# Mutating a minibinder against restriction endonuclease subunit S

The target is restriction endonuclease subunit S from Cyanobacteriota, and the sequence used here may be a single domain of it. The binding site lies on its helices and mixes aromatic, small and charged side chains. The binder is a 92-residue minibinder. All structures and binding effects described here are computed, not measured.

Target sequence: MPITPEIQALVNRLNQELNQTEQEATEGLNIVRPLLSRFPENDRLNQFFAYFSSVLFFVEASQTRRIQNIVESISDADVTEAEIQEPGEDLSTLLGRVLEVKIEVRLIITRWEK

Starting binder sequence: SEKEKQRKLLLKIIKASAKTRKEAKKKGEEVTYDDLMKVGENVAKEEGVPIKSKSAVKIVASSIVSFQQMGIDFPPEDQEDLLKHTLKIVSD

Structure prediction before any mutation:
């Protein structure tokens, strides 16, 4: 059975939010890098640098592994609609975490722009 | 080569850090950034290989703490991907 329109919409939404999160975390790195160049031993700046880097890794792992593994597990012709329910919930849970991360990244960047 | 030694060291640090987090999670505990920095130093000492990129070790420690804060699992199949990501970030 091919993936349902509901699952496809969820995957499309996930990729959209992951792309936005990637852009914002990259913006965070671009703010922190010159500050870290000036204050290379500042623990707080090093932690923000590492945090934004970890967000980029999370985005990459989600796009290249987690979403693909879930979609592939339910793309086989013999997959039933009952077998799609848990993978759909896993995608929804991932989306919630992506949205939380995006909000946190934006809050940090907003504080730095003041 | 020296680069190969540093890559092997960093992967061992990732593996040890992931194990430390997994064991703490079983006890209902959390690891701290400082816990994982100490794990990295201990691995380097045991291997007799000095850490040449402090930034790489910091990124590994922060990544695992961030996964913990986000409620995200860090399974063994992601360990080499974290290595590649970390090396890319420090080379930029």
């Amino acid at each position: 059975m091919p993936i349902t329109p509901e699952i496809q919409a969820l995957v499309n939404r996930l990729n959209q939010e992951l792309n936005q999160t990637e852009q914002e975390a990259t913006e965070g790195l671009n703010i922190v890098r010159p500050l870290l160049s000036r204050f290379p031993e500042n623990d707080r700046l090093n932690q923000f640098f590492a945090y934004f880097s970890s967000v980029l890794f999370f985005v990459e792992a989600s796009q290249t592994r987690r979403i693909q593994n879930i979609v592939e597990s339910i793309s086989d012709a013999d997959v039933t609609e009952a077998e799609i329910q848990e993978p759909g919930e896993d995608l929804s849970t991932l989306l919630g975490r992506v949205l939380e991360v995006k909000i946190e990244v934006r809050l940090i960047i907003t504080r730095w722009e003041k | 080569s020296e680069k190969e030694k540093q890559r092997k060291l960093l992967l061992k640090i990732i593996k040890a850090s992931a194990k430390t987090r997994k064991e703490a999670k079983k006890k209902g505990e959390e690891v701290t950034y400082d816990d994982l920095m100490k794990v990295g130093e201990n691995v380097a000492k045991e291997e007799g290989v000095p850490i040449k990129s402090k930034s790489a070790v910091k990124i590994v420690a922060s990544s695992i703490v961030s996964f913990q804060q986000m409620g995200i699992d860090f399974p063994p199949e992601d360990q080499e991907d974290l290595l590649k990501h970390t090396l890319k970030i420090v080379s930029d």

Each variant adds one mutation to the best design so far and is compared with it.

## Isoleucine 59 to lysine

With isoleucine 59 to lysine, the predicted association with the target seems to hold. In binder helix 3, Ile59 rests against target Ala50, whereas the lysine lies against target Phe49. Binder Ser55 and Lys58 also gain hydrogen bonds to target Asn46 and the Glu41 backbone, respectively. These changes may offset the lost packing, and the mutation is not kept.

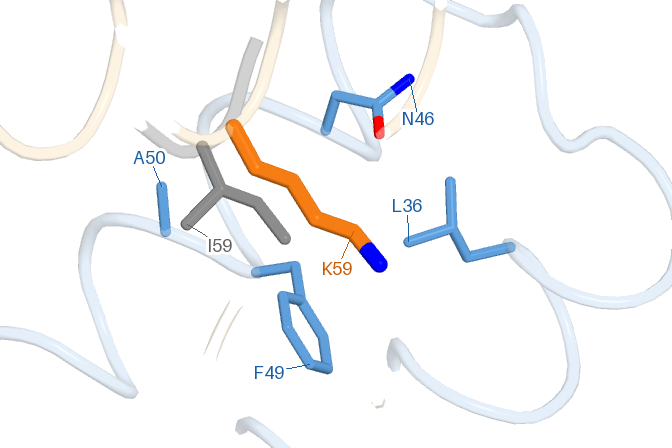
Isoleucine 59 to lysine, with the old side chain in gray, the new one in orange, and target residues including Asn46, Phe49 and Ala50 in blue. Throughout, dashed lines are the polar contacts of just the one model drawn; the discussion ignores those that don't recur across predictions.

## Glycine 71 to tryptophan

With glycine 71 to tryptophan, modeled binding weakens. Gly71 sits in the binder loop after helix 3, where its backbone hydrogen-bonds to target Arg97. The variant cannot be placed reliably on the target, so its contacts are unknown. The loop may need a backbone shape that glycine adopts easily, and Gly71 stays.

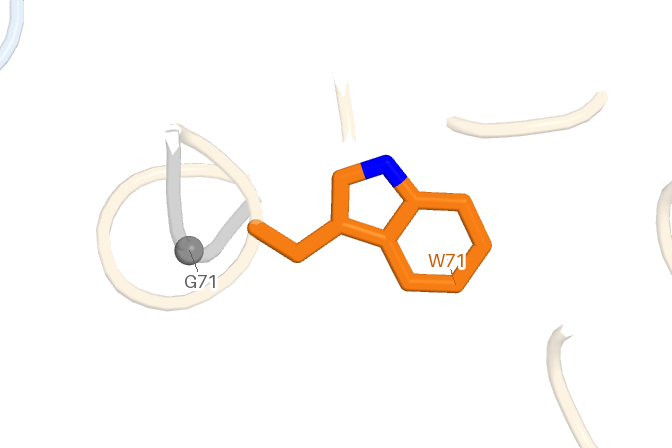
Glycine 71 to tryptophan, overlaid on the earlier design's pose, with no target residue near enough to draw.

## Lysine 58 to serine

What is modeled here is lysine 58 to serine, and it appears to enhance binding. Lys58, in binder helix 3, leans on target Asn46, while the serine only grazes Asn46 and Ala50. The contacts do not explain the gain, though a long, charged side chain may be costly to confine here. This variant becomes the best design so far.

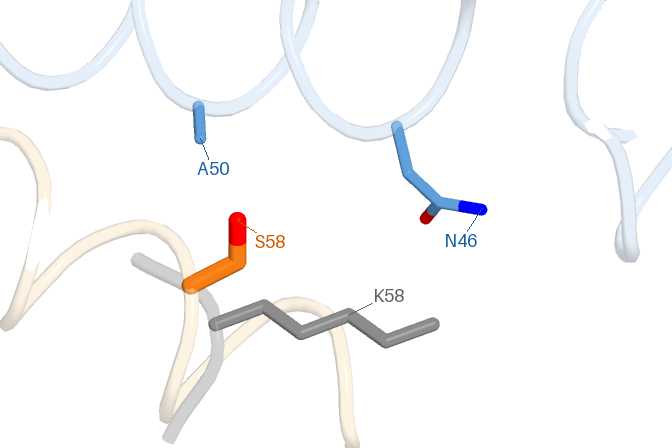
Lysine 58 to serine, beside target Asn46 and Ala50.

## Isoleucine 89 to tryptophan

In the isoleucine 89 to tryptophan variant, the computed interaction is weakened. Ile89, in binder helix 4, sits against target Phe49 and Ser53. Tryptophan keeps Phe49, leaves Ser53 and reaches target Leu29, Arg33 and Leu56, while binder His85 gains a hydrogen bond to Ser53. Touching more residues need not mean fitting better, and the rigid ring may be too bulky. Ile89 stays.

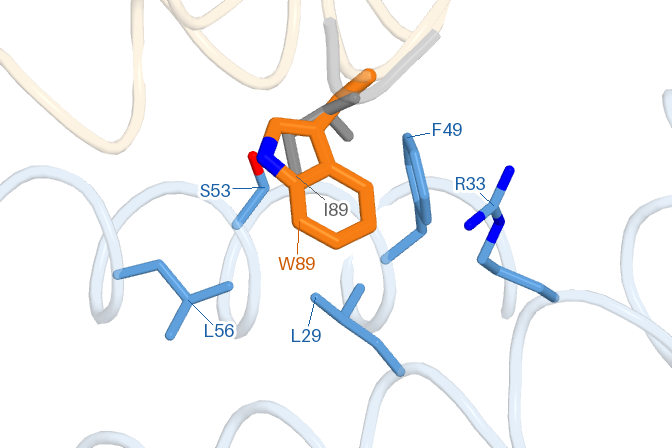
Isoleucine 89 to tryptophan, among target Leu29, Arg33, Phe49, Ser53 and Leu56.

## Glutamine 69 to tyrosine

With glutamine 69 to tyrosine, predicted affinity falls sharply. Gln69, in binder helix 3, has no lasting contact with the target. The tyrosine meets target Tyr51 and makes a backbone hydrogen bond to target Arg97, and the binder shifts. Binder residues 62, 66 and 67 gain contacts, but Ser55 leaves target Phe49 and Ile59 leaves target Ala50 and Ser53. Accommodating the ring probably unseats the helix, and the mutation is dropped.

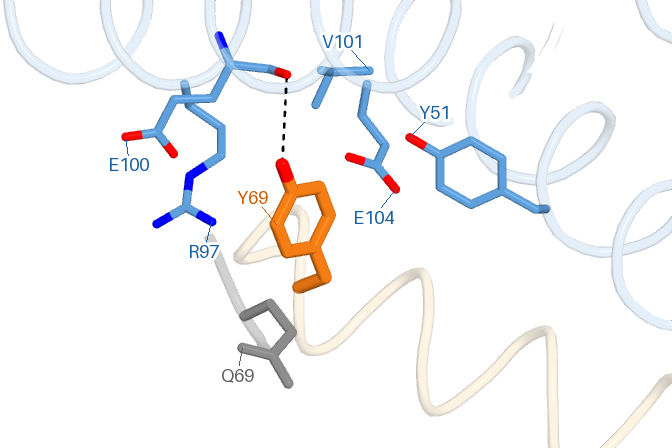
Glutamine 69 to tyrosine, near target Tyr51, Arg97, Glu100 and Val101.

## Serine 63 to lysine

With serine 63 to lysine, the modeled association seems to deteriorate badly. Ser63, in binder helix 3, just brushes target Ser54 and Phe57. No dependable binding arrangement emerges for the lysine variant, so any explanation is tentative: there may be neither room for its length nor a partner for its charge. Ser63 is retained.

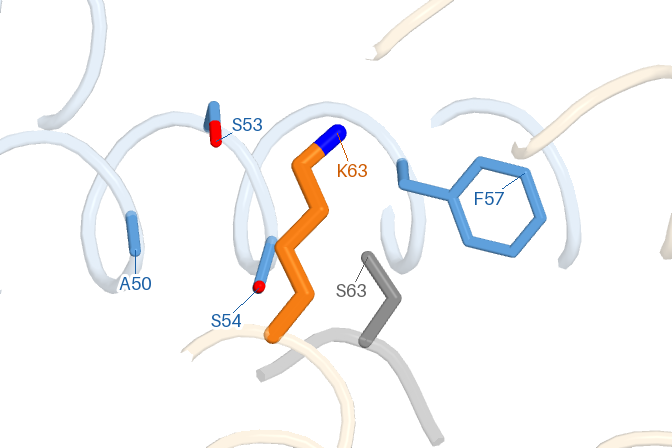
Serine 63 to lysine, with target Ala50, Ser53, Ser54 and Phe57.

## Serine 63 to leucine

With serine 63 to leucine, computed binding weakens greatly. Unlike the lightly touching serine, leucine presses against target Ala50, Ser53 and Ser54. Meanwhile binder Ser55, Ile59 and Ser62 lose contact with target Phe49, Ser53 and Ala50, respectively. Since both a charged and a nonpolar replacement fare poorly, size is the likely problem, with leucine propping the helices apart. Ser63 again stays.

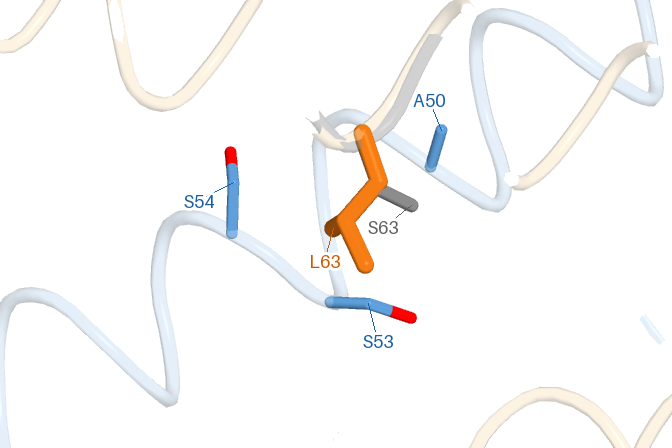
Serine 63 to leucine, facing target Ala50, Ser53 and Ser54.

## Isoleucine 72 to tryptophan

Modeling isoleucine 72 to tryptophan suggests that it impairs binding. From the binder loop after helix 3, Ile72 contacts target Phe58 and Arg66. Tryptophan keeps Arg66 but trades Phe58 for Phe57 and Ala61. Although binder His85 gains a hydrogen bond to target Ser53, binder Asp73 loses its backbone hydrogen bond to Arg66, and binder Glu77 and Ser55 lose packing. The ring may distort the loop, and it is not kept.

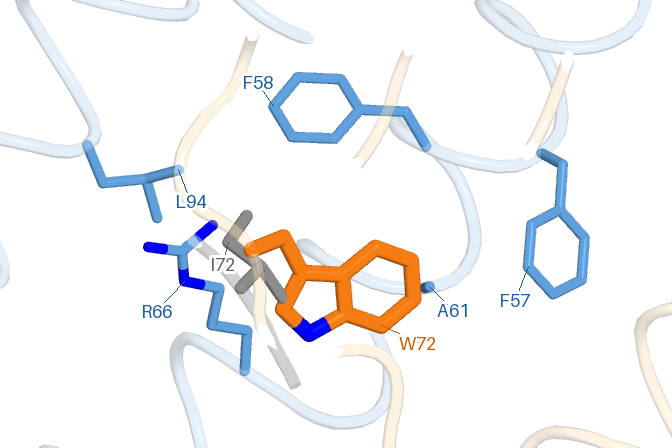
Isoleucine 72 to tryptophan, near target Phe57, Phe58, Ala61 and Arg66.

## Aspartate 92 to glutamine

In the aspartate 92 to glutamine variant, the predicted interaction is strengthened. Asp92, the binder's C-terminal residue, hardly reaches target Arg33, whereas glutamine forms a hydrogen bond with it. Glutamine is one carbon longer, so reach may matter more here than opposite charge. The mutation joins Ser58 in the best design so far.

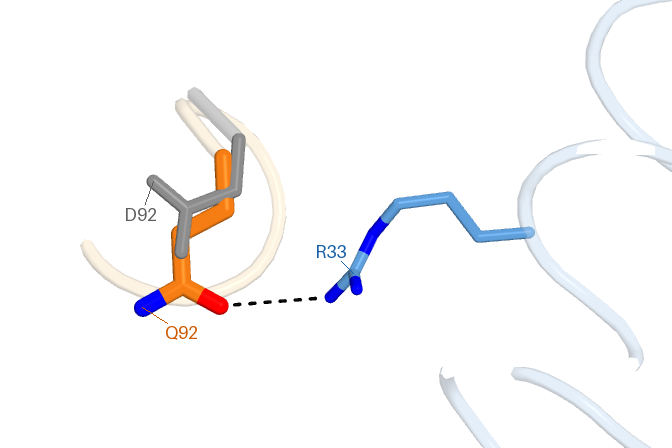
Aspartate 92 to glutamine, beside target Arg33.

## Isoleucine 89 to proline

With isoleucine 89 to proline, expected affinity falls steeply. The packing against target Phe49 and Ser53 disappears, and proline makes no stable contact in its place. Among other changes, binder Gln92 loses its hydrogen bond to target Arg33. Proline lacks the backbone amide hydrogen that helices rely on, so it probably also disturbs the end of helix 4. Ile89 remains.

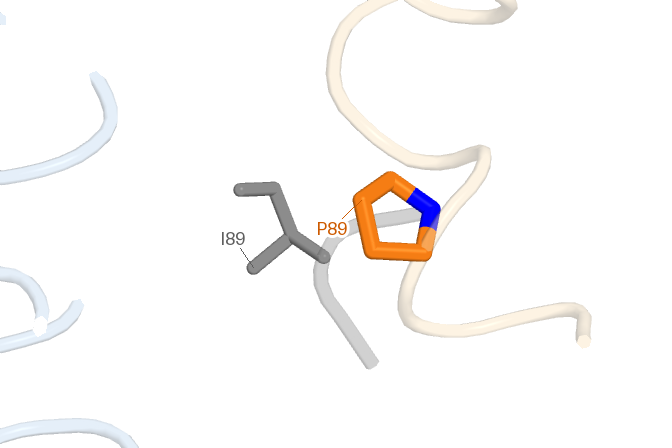
Isoleucine 89 to proline, with no target residue close enough to show.

## Serine 66 to leucine

With serine 66 to leucine, the computed association seems to improve greatly. Ser66, in binder helix 3, hydrogen-bonds to target Ser54. Leucine gives up that bond and nestles against target Ser54, Val55 and Phe58. Binder Met70 exchanges Phe58 for target Val101, and binder Phe74 leaves target Phe57. Covering this largely nonpolar patch is probably worth more than a hydrogen bond that water could also supply. Leu66 is carried forward.

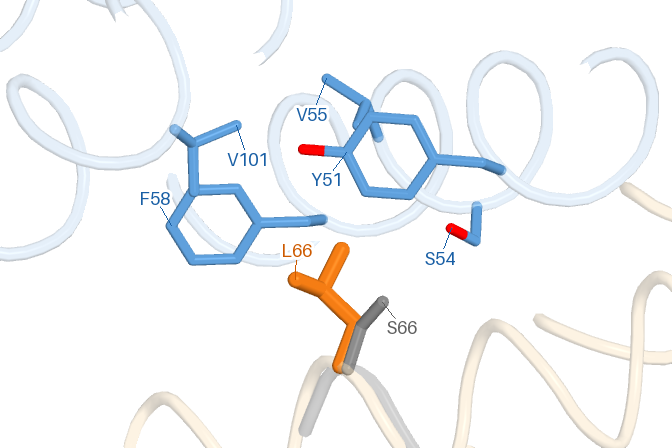
Serine 66 to leucine, among target Tyr51, Ser54, Val55, Phe58 and Val101.

## Methionine 70 to tryptophan

With methionine 70 to tryptophan, predicted binding weakens. Met70, at the end of binder helix 3, lies against target Arg97 and Val101 and makes a backbone hydrogen bond to Arg97. Tryptophan keeps all of this and adds target Glu100, so the contacts do not account for the loss. Flexible methionine may simply fit more comfortably, and it stays.

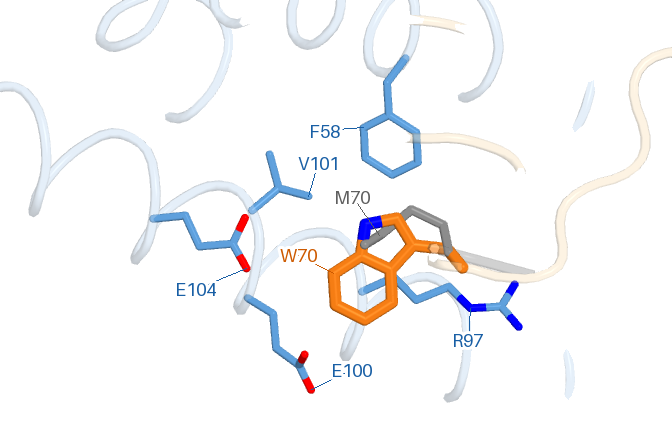
Methionine 70 to tryptophan, near target Phe58, Arg97, Glu100 and Val101.

## Aspartate 81 to tyrosine

What is modeled in this case is aspartate 81 to tyrosine, and it appears to leave binding about the same. Asp81, in binder helix 4, touches target Phe57 and forms a salt bridge with target Arg65. Tyrosine lies against both, so ring packing plausibly makes up for the lost charge pair. The design keeps Asp81.

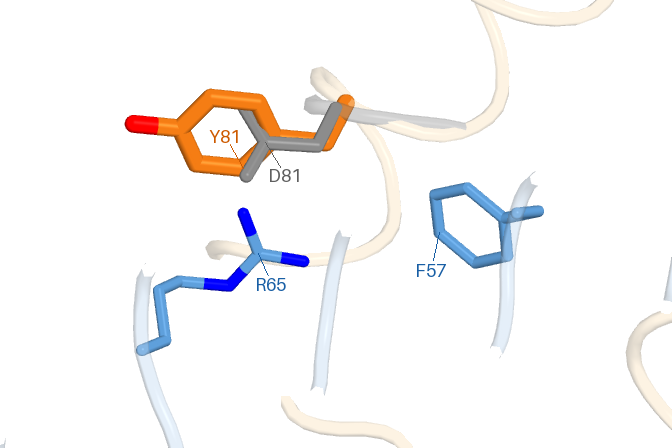
Aspartate 81 to tyrosine, beside target Phe57 and Arg65.

## Glycine 40 to alanine

In the glycine 40 to alanine variant, the modeled interaction is preserved. The position lies in binder helix 2, and neither residue makes a persistent contact with the target. Alanine generally stabilizes helices relative to glycine, but no benefit to binding is predicted here, and the mutation is not adopted.

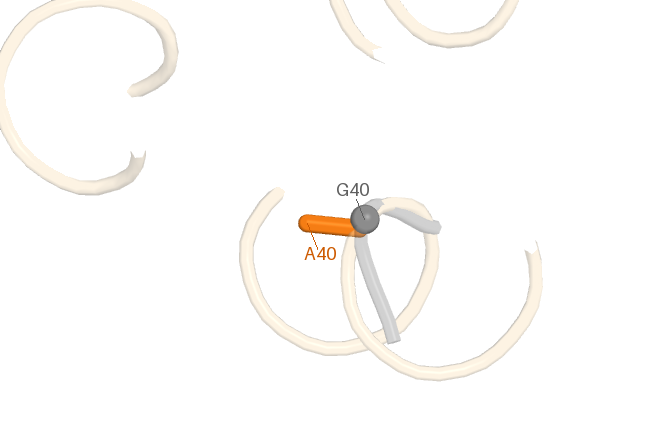
Glycine 40 to alanine, with no target residue near enough to appear.

## Histidine 85 to serine

With histidine 85 to serine, predicted affinity stays about where it was. His85, in binder helix 4, hydrogen-bonds to the backbone of target Ser53 and rests on target Leu56 and Phe57. Serine only skims target Phe57 and Glu60. The contacts leave this tolerance unexplained, though burying a polar ring may cost about as much as it returns. His85 is retained.

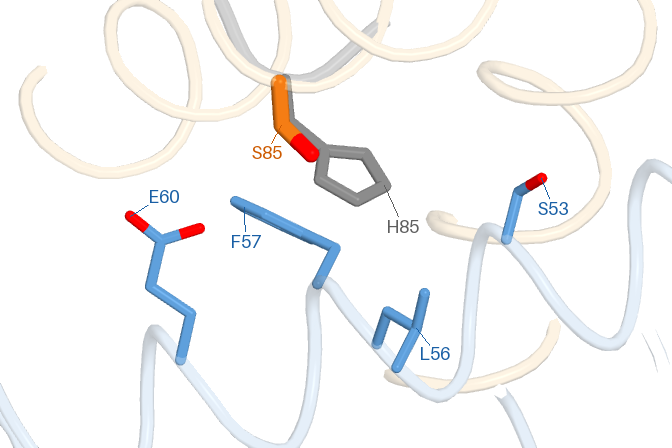
Histidine 85 to serine, facing target Ser53, Leu56, Phe57 and Glu60.

## Serine 63 to alanine

With serine 63 to alanine, the computed association seems to hold. In the best design so far, binder Ser63 sits against target Ser54. Alanine does the same, and binder Met70 regains contact with target Phe58. Taken with the lysine and leucine variants, this suggests that the position needs smallness more than a hydroxyl group. Ser63 stays.

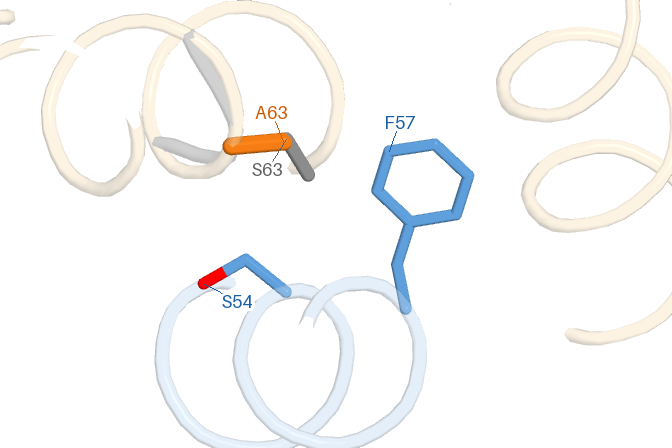
Serine 63 to alanine, beside target Ser54 and Phe57.

## The resulting design

The best design overall combines lysine 58 to serine, aspartate 92 to glutamine and serine 66 to leucine. It is predicted to bind far better than the starting design, and its interface is modeled with confidence.

Final binder sequence: SEKEKQRKLLLKIIKASAKTRKEAKKKGEEVTYDDLMKVGENVAKEEGVPIKSKSAVSIVASSIVLFQQMGIDFPPEDQEDLLKHTLKIVSQ

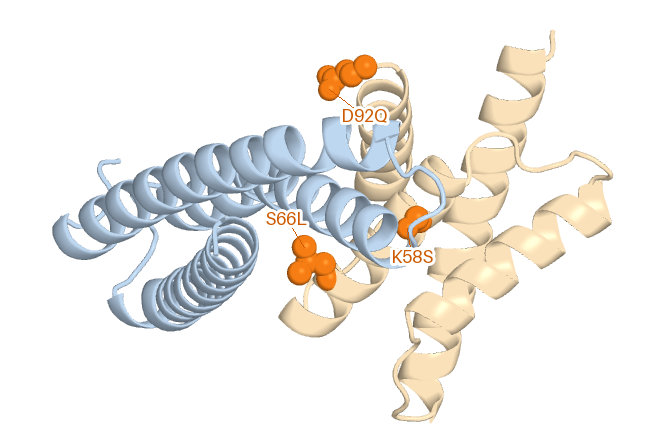
The whole final complex, with the target in pale blue, the binder in pale orange and the side chains that differ from the start as orange spheres.

## What this target wants from a binder

The predictions favor a binder that lays helices 3 and 4 over the target surface from Phe49 to Phe58. The largest gain comes from leucine at binder position 66, against target Ser54, Val55 and Phe58. Around it, the preference is for medium-sized nonpolar side chains at binder Met70, Ile72 and Ile89, a small serine or alanine at 63, and serine over lysine at 58.

Target arginines offer polar partners around this core. Glutamine at binder position 92 reaches Arg33, the backbones of binder Met70 and Asp73 bond to Arg97 and Arg66, and binder Asp78, which is not varied here, pairs with Arg65 and Arg66. Binder positions 40, 59, 81 and 85 each tolerate the one replacement tried.

The predictions disfavor long side chains at binder position 63, tyrosine at 69, proline at 89, and tryptophan at 70, 71, 72 or 89. Added bulk seems to pay where it covers a nonpolar patch while leaving the binder's helices and loop seated on the target.